Designing a nanobody against a Pcc1-like KEOPS subunit

The target is the Pcc1-like subunit of the KEOPS complex from a Thermoprotei archaeon. The site spans a helical face and the edge of a neighboring strand.

Target sequence: MHKVELAIEIPERKLLKSLYQSLQAECKAPVDRSGRNIVTVRIVNKNLLISITSKNISNLRAVTNTYLYLIYAALSTLEAVNKY

Starting nanobody: QVQLVESGGGLVQAGGSLRLSCTASGYTYSIFFMAWYRQAPGKERELVAAILSDGRTRYADSVKGRFTISRDNTKNTVSLQMDSLKPEDTAVYYCNALSFNRSTGRYYLFWGQGTQVTVSS

Here is the predicted structure of the unmutated complex.
Amino acid sequence: MHKVELAIEIPERKLLKSLYQSLQAECKAPVDRSGRNIVTVRIVNKNLLISITSKNISNLRAVTNTYLYLIYAALSTLEAVNKY
Amino acid sequence: QVQLVESGGGLVQAGGSLRLSCTASGYTYSIFFMAWYRQAPGKERELVAAILSDGRTRYADSVKGRFTISRDNTKNTVSLQMDSLKPEDTAVYYCNALSFNRSTGRYYLFWGQGTQVTVSS
């Protein structure tokens, strides 16, 4: 099993919470029914932490890129970016 | 530490052009995406244009065909060419980036301080 943790510092608290909620909904969706990729999302201080575990490096890279793109997608629709 | 510095804002007449630039300062990092947002007084901040690490671009419907986002990876600079400007484009324009810092092993989501664009009729 291969593991990576992405740590994303987001000092704007409202934005951090909104991004967390968007990614948490994705993590809990039954998209990966095989159980081969395990993703958890949490907040620690100012950081959004995304832990990814996968059977092989190719899957790990693919899931990593998926979550980075989901941050981009969420930013294009989140009302939290409007506050500042 | 990464800082985003915007430039190129100003006052222009309708139909005119401006070019905004956003430079990410700091060393030992790479950009995953960069985007321009804008916010008019009393309005919500909205995405204007974005460019991802794989070269894909995205534009708000209201600016398609008039604005062009481009990237110079050698200088960590993203530019927004704004043509055929309308009074409705008047706003503060903010640069936003998701970057990876090789020294810390972390991603950082940064916003610039904003640059004013004013389009007179």

All structures and binding changes here come from computation, and none is a measurement. Residues are numbered sequentially along each chain, without antibody numbering. Every substitution is in the nanobody, and each mutant is made from and compared with the current lead, the best design so far.

1. Q: Ser53 in CDR2 has no consistent contact, while Arg106 in CDR3 rests on target Ala7 and hydrogen-bonds to target Asn47. What do Ser53Glu and Arg106Lys do?
A: Predicted affinity increases greatly, and this mutant becomes the current lead. Glu53 hydrogen-bonds to target Tyr69, and Lys106 keeps the old contacts while adding a salt bridge to target Glu9. Either new polar link could account for the gain.

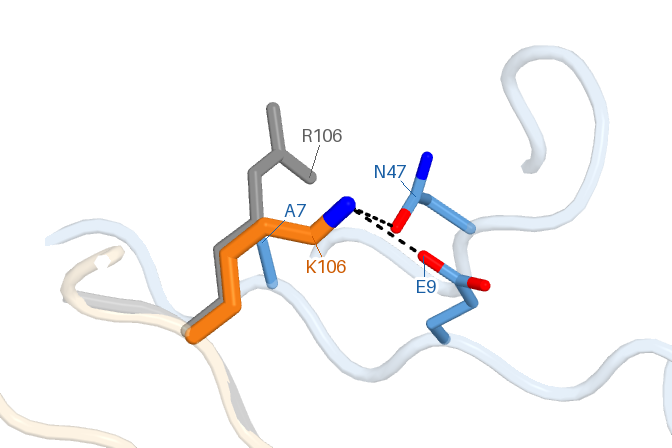
Arg106Lys beside target Ala7, Glu9 and Asn47, with the old side chain gray, the new one orange and target residues blue. The close-ups each come from a single predicted structure, whose polar contacts are dashed; only those that persist from model to model count as bonds in the text.

2. Q: Arg56 in CDR2 lies against target Tyr69 and hydrogen-bonds to it; Asn96 in CDR3 only grazes target Leu75. How does Arg56Leu with Asn96Phe fare?
A: The pair is computed to be strongly unfavorable, with no reliable binding pose. Leucine cannot make the side-chain hydrogen bond, and phenylalanine may crowd the interface, but neither explanation is tested alone.

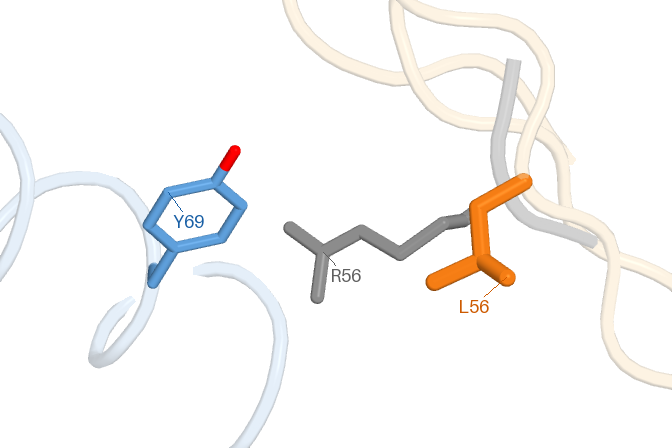
Arg56Leu, overlaid on the earlier pose, near target Tyr69.

3. Q: Ala50 in CDR2 touches target Tyr72. Tyr107 in CDR3 packs against target Ile8 and Leu68, and its backbone pairs with target Ala7 and Glu9. What follows from Ala50Val and Tyr107Arg?
A: Predicted affinity decreases sharply, and no dependable pose emerges. Arginine would bring a charge to a nonpolar patch, and the branched valine may also fit poorly.

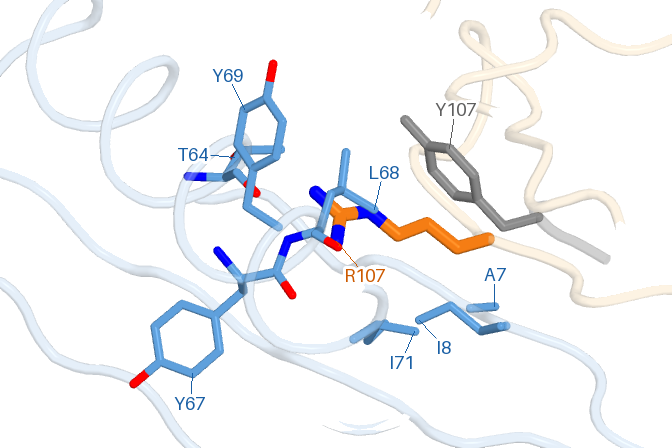
Tyr107Arg, overlaid on the earlier pose, among target residues including Ile8, Leu68 and Ile71.

4. Q: Phe32 in CDR1 sits against target Leu68 and Tyr69, sharing Leu68 with the nanobody's Tyr107. What is the effect of Phe32Tyr and Tyr107Asn?
A: Together they are computed to be highly unfavorable, leaving the pose uncertain. Small, polar asparagine probably cannot replace tyrosine's packing, and the added hydroxyl at position 32 may carry its own cost.

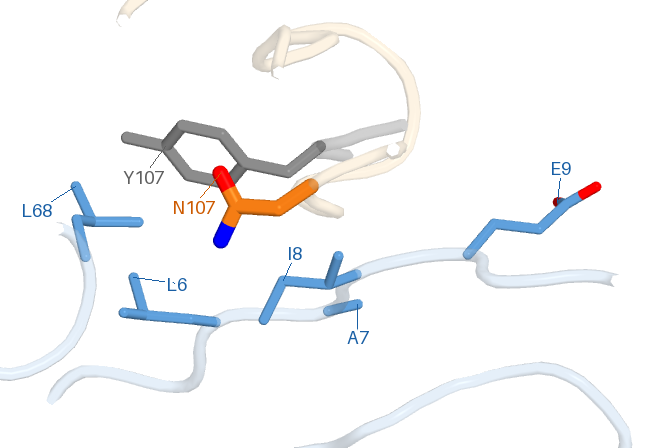
Tyr107Asn, overlaid on the earlier pose, near target Leu6, Ile8 and Leu68.

5. Q: Asp54 in CDR2 brushes target Tyr69, and Tyr107 lies along the target strand. What happens with Asp54Met and Tyr107Phe?
A: There is a large decrease in predicted affinity and no trustworthy pose. Phenylalanine keeps the ring and lacks only a hydroxyl with no evident bonding partner, so the contacts do not explain this well. Asp54Met could be responsible.

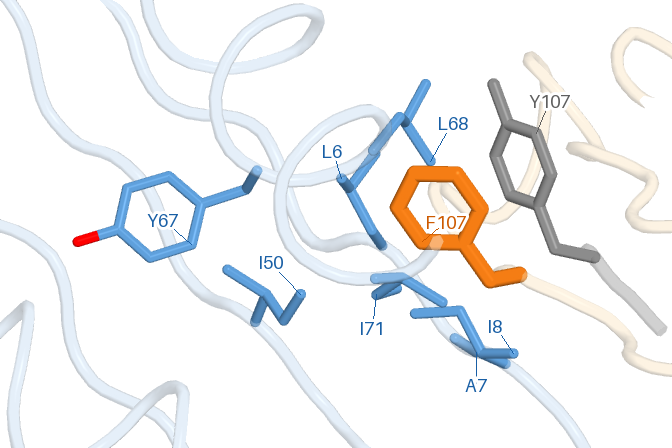
Tyr107Phe, overlaid on the earlier pose, near target Ile8, Tyr67, Leu68 and Ile71.

6. Q: In CDR3, Ser99 makes no lasting contact and Tyr108 leans on target Glu9. How do Ser99Ile and Tyr108Glu change things?
A: Predicted affinity decreases markedly. Ile99 finds no partner, while Glu108 puts a negative charge next to target Glu9. The salt bridge from Lys106 and the hydrogen bond from Glu53 both disappear. Repulsion between the two carboxylates is a likely cause.

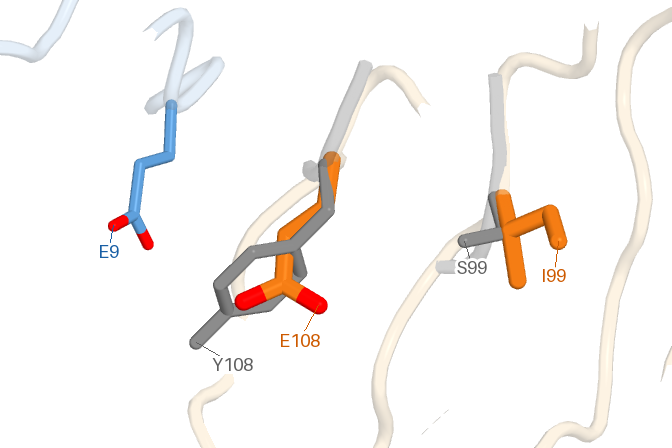
Tyr108Glu and Ser99Ile, shown with target Glu9.

7. Q: Glu53 hydrogen-bonds to target Tyr69, and Tyr107 covers target Ile8 and Leu68. What comes of Glu53Leu with Tyr107Arg?
A: This mutant is computed to be very unfavorable and has no convincing pose. Leucine gives up the hydrogen bond. Arg107 also appears in mutant 3 with a different partner and a similar result, which casts suspicion on it without isolating it.

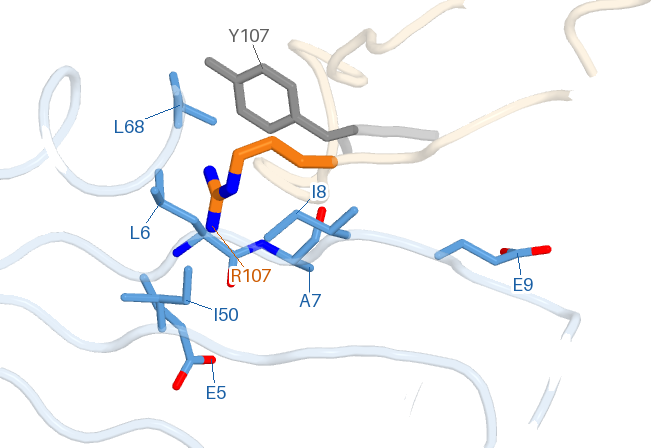
Tyr107Arg, overlaid on the earlier pose, near target Leu6, Ala7, Ile8, Glu9 and Leu68.

8. Q: Phe33 in CDR1 packs against target Tyr72 and Leu75, while Tyr107 meets target Ile8 and Leu68. What do Phe33Lys and Tyr107Thr bring?
A: A steep decrease in predicted affinity, again without a reliable pose. Two aromatic rings give way to a charged chain and a short polar one, probably weakening packing on both helix and strand.

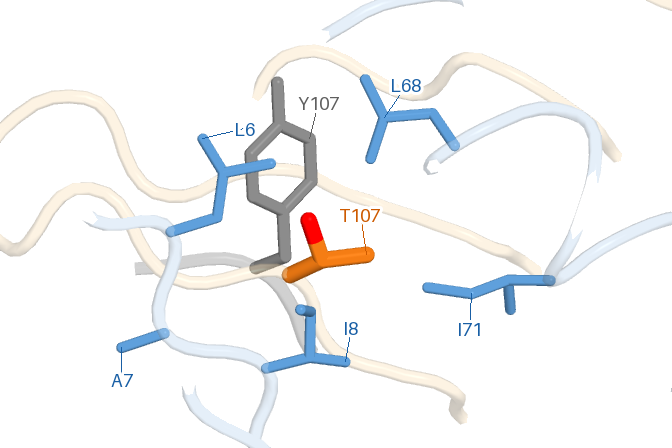
Tyr107Thr, overlaid on the earlier pose, near target Ile8, Leu68 and Ile71.

9. Q: Thr57 in CDR2 has no regular contact. Leu109 in CDR3 touches target Ile10 and Leu75 and makes a backbone hydrogen bond with target Glu9. How do Thr57Ala and Leu109Tyr perform?
A: Predicted affinity increases, making this the current lead. Tyr109 keeps those contacts, reaches target Leu15 and hydrogen-bonds to target Glu79. The framework also engages Glu79, with Tyr37 and Trp111 packing against it and Arg45 forming a salt bridge, while some contacts with target Val81 and Asn82 lapse. Ala57 stays out of contact, so the longer, hydroxyl-tipped tyrosine is the likelier contributor.

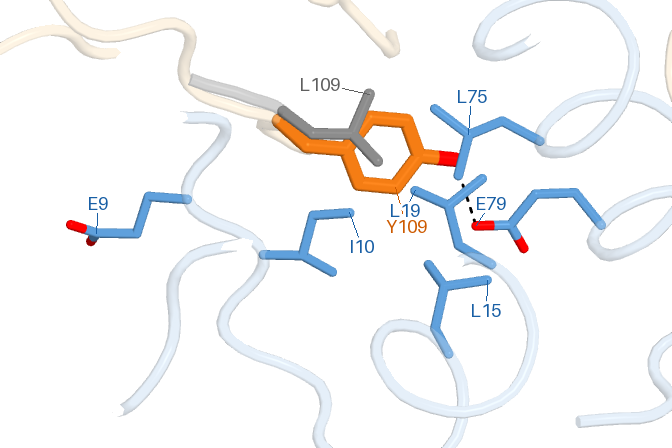
Leu109Tyr among target Glu9, Ile10, Leu15, Leu19, Leu75 and Glu79.

10. Q: In CDR3, Leu98 just reaches target Ile8 and Ile71, and Ser99 has no steady partner. What results from Leu98Phe and Ser99Ala?
A: The pair is computed to be favorable and is carried forward as the current lead. Phe98 packs against both isoleucines, while Ala99 makes no consistent contact. The larger ring plausibly fills a nonpolar gap between strand and helix, although Tyr109 loses its backbone bond to target Glu9.

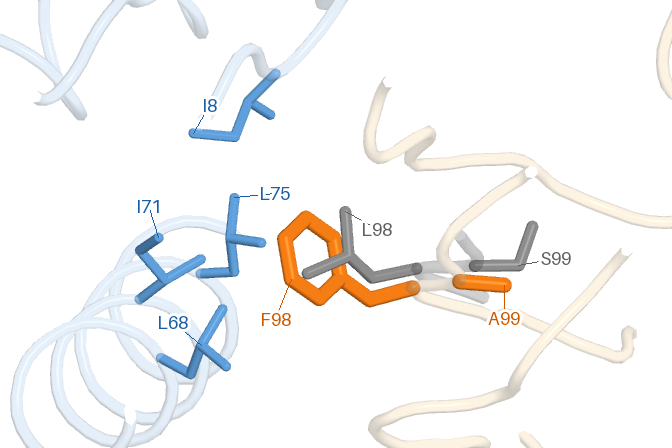
Leu98Phe and Ser99Ala with target Ile8, Leu68, Ile71 and Leu75.

11. Q: Phe33 rests on target Tyr72 and Leu75, and Glu53 bonds to target Tyr69. What is the result of Phe33Leu with Glu53Asp?
A: Predicted affinity decreases substantially, and the pose shifts. Leu33 holds only Tyr72, and Asp53 no longer bonds to Tyr69. The nanobody's Tyr37, Asn96 and Phe98 gain contacts with Tyr72, but Leu52 leaves it, and Tyr37 and Arg45 lose target Glu79. Both replacements keep their chemical class, so reduced reach may be the problem.

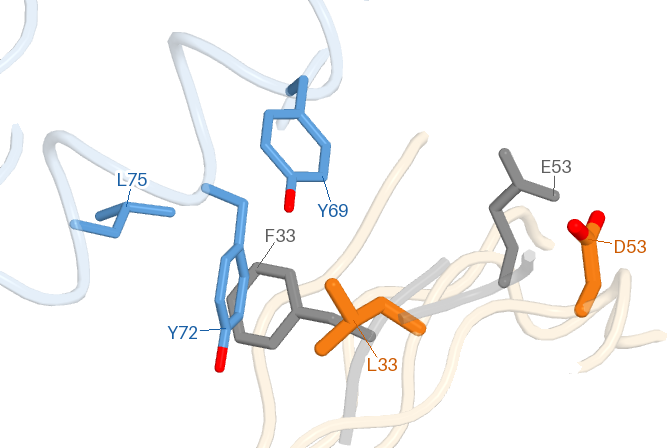
Phe33Leu and Glu53Asp with target Tyr69, Tyr72 and Leu75.

12. Q: Arg56 now only skims target Tyr69, and Gly105 in CDR3 lightly touches target Ala7. What do Arg56Met and Gly105Val do?
A: They are computed to be strongly unfavorable, and the nanobody docks differently. Met56 lands on target Leu15, Ser18 and Leu78; Val105 meets target Val63 and Thr66, bonding to the latter through its backbone. The slight original contacts do not explain this, though valine may forbid a loop shape that glycine allows.

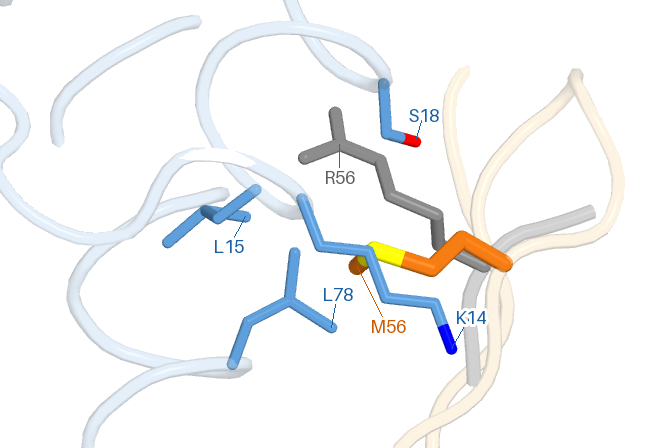
Arg56Met near target Lys14, Leu15, Ser18 and Leu78, with the old binder overlaid on the new pose.

13. Q: Lys106 contacts target Ala7, Glu9 and Asn47, while Tyr109 contacts target Ile10, Leu15, Leu75 and Glu79. What happens on restoring the starting residues with Lys106Arg and Tyr109Leu?
A: The decrease in predicted affinity is large. Arg106 lacks the Glu9 salt bridge, and Leu109 packs only on Leu75. Tyr37 and Arg45 lose Glu79, and Asp54 loses a hydrogen bond to target Tyr69. Regained contacts with target Tyr72, Leu75 and Ser76 apparently do not compensate. This supports Lys106 and Tyr109 as a pair, without separating them.

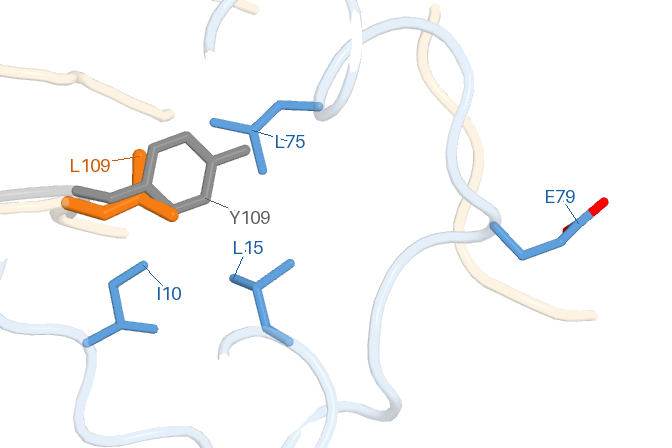
Tyr109Leu beside target Ile10, Leu15, Leu75 and Glu79.

14. Q: Lys106 forms a salt bridge with target Glu9, and its neighbor Tyr107 packs on target Ile8 and Leu68. How do Lys106Tyr and Tyr107His fare?
A: Predicted affinity decreases heavily, and no credible pose is found. Tyrosine cannot supply the positive charge, and histidine's smaller, more polar ring may suit the nonpolar patch poorly.

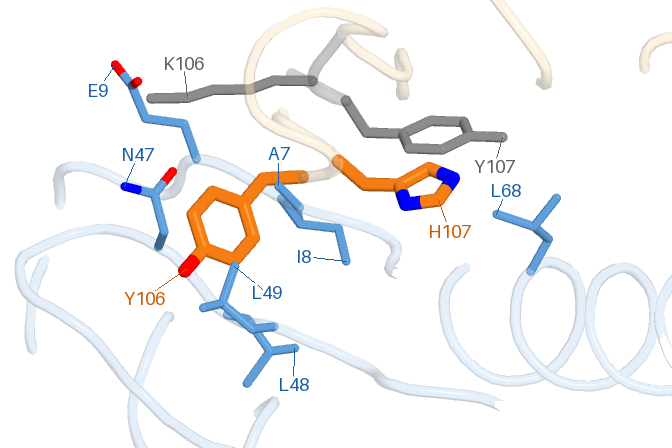
Tyr107His and Lys106Tyr, overlaid on the earlier pose, near target Ala7, Ile8, Glu9, Asn47 and Leu68.

15. Q: Phe98 lies against target Ile8 and Ile71, and Tyr109 stretches from target Ile10 to Glu79. What follows from Phe98Ile and Tyr109Asp?
A: The combination is computed to be highly unfavorable, with no well-defined pose. Aspartate would place a negative charge among nonpolar residues and near Glu79. Isoleucine, like the original leucine, may be too small to fill the gap at position 98.

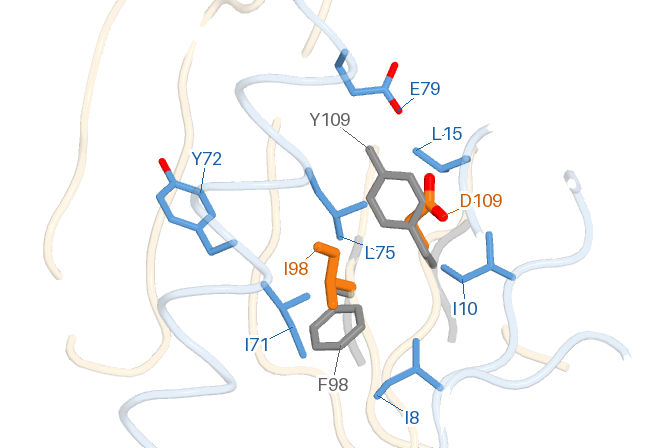
Tyr109Asp and Phe98Ile, overlaid on the earlier pose, near target Ile8, Ile10, Ile71, Leu75 and Glu79.

16. Q: In CDR2, Leu52 packs on target Tyr69 and Tyr72, and Asp54 hydrogen-bonds to Tyr69. What is the effect of Leu52Val and Asp54Ala?
A: Predicted affinity decreases greatly, and the nanobody adopts another pose. Val52 touches only Tyr72, and Ala54 has no lasting contact. Losing two holds on Tyr69 probably loosens this loop.

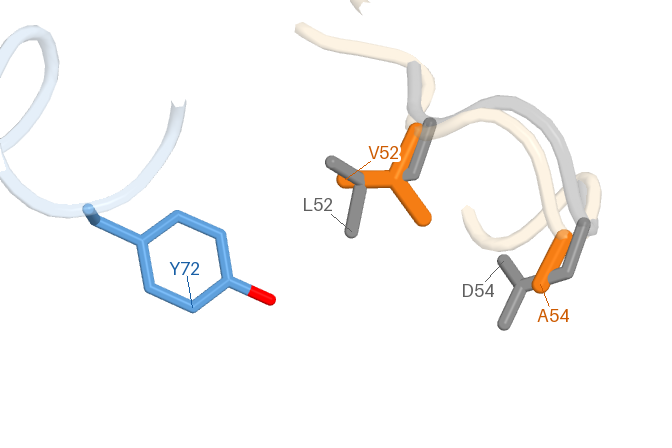
Leu52Val and Asp54Ala near target Tyr72, with the old binder overlaid on the new pose.

The best design overall is mutant 10, which carries Ser53Glu, Thr57Ala, Leu98Phe, Ser99Ala, Arg106Lys and Leu109Tyr. Its predicted affinity is far above that of the start, and its interface is modelled with confidence.

Final nanobody: QVQLVESGGGLVQAGGSLRLSCTASGYTYSIFFMAWYRQAPGKERELVAAILEDGRARYADSVKGRFTISRDNTKNTVSLQMDSLKPEDTAVYYCNAFAFNRSTGKYYYFWGQGTQVTVSS

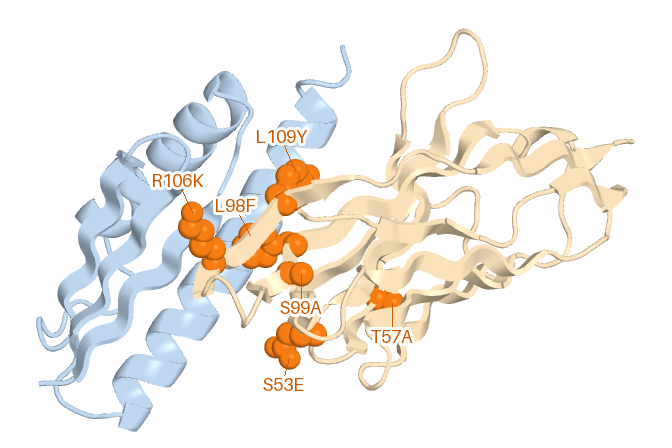
The final complex, with the target pale blue, the nanobody pale orange and side chains that differ from the start as orange spheres.

What does this target want from a binder? Substitutions come in pairs throughout, so single-position preferences are inferences. The predictions favor large aromatic side chains over its nonpolar surface: Phe32 on target Leu68 and Tyr69, Phe33 on target Tyr72 and Leu75, and Phe98 on target Ile8 and Ile71. They favor keeping Tyr107, whose backbone pairs with the target strand; every mutant replacing it, even with phenylalanine, is computed to be much worse.

Around that core, they favor Lys106 and an uncharged Tyr108 beside target Glu9, Tyr109 and Arg45 at target Glu79, and Leu52 with the hydrogen-bond acceptors Glu53 and Asp54 at target Tyr69. They argue against acidic residues near Glu9 or Glu79, charges on the nonpolar patches, and shortening side chains that already reach a partner. Arg56 and Gly105 are also best left alone, despite their light contacts.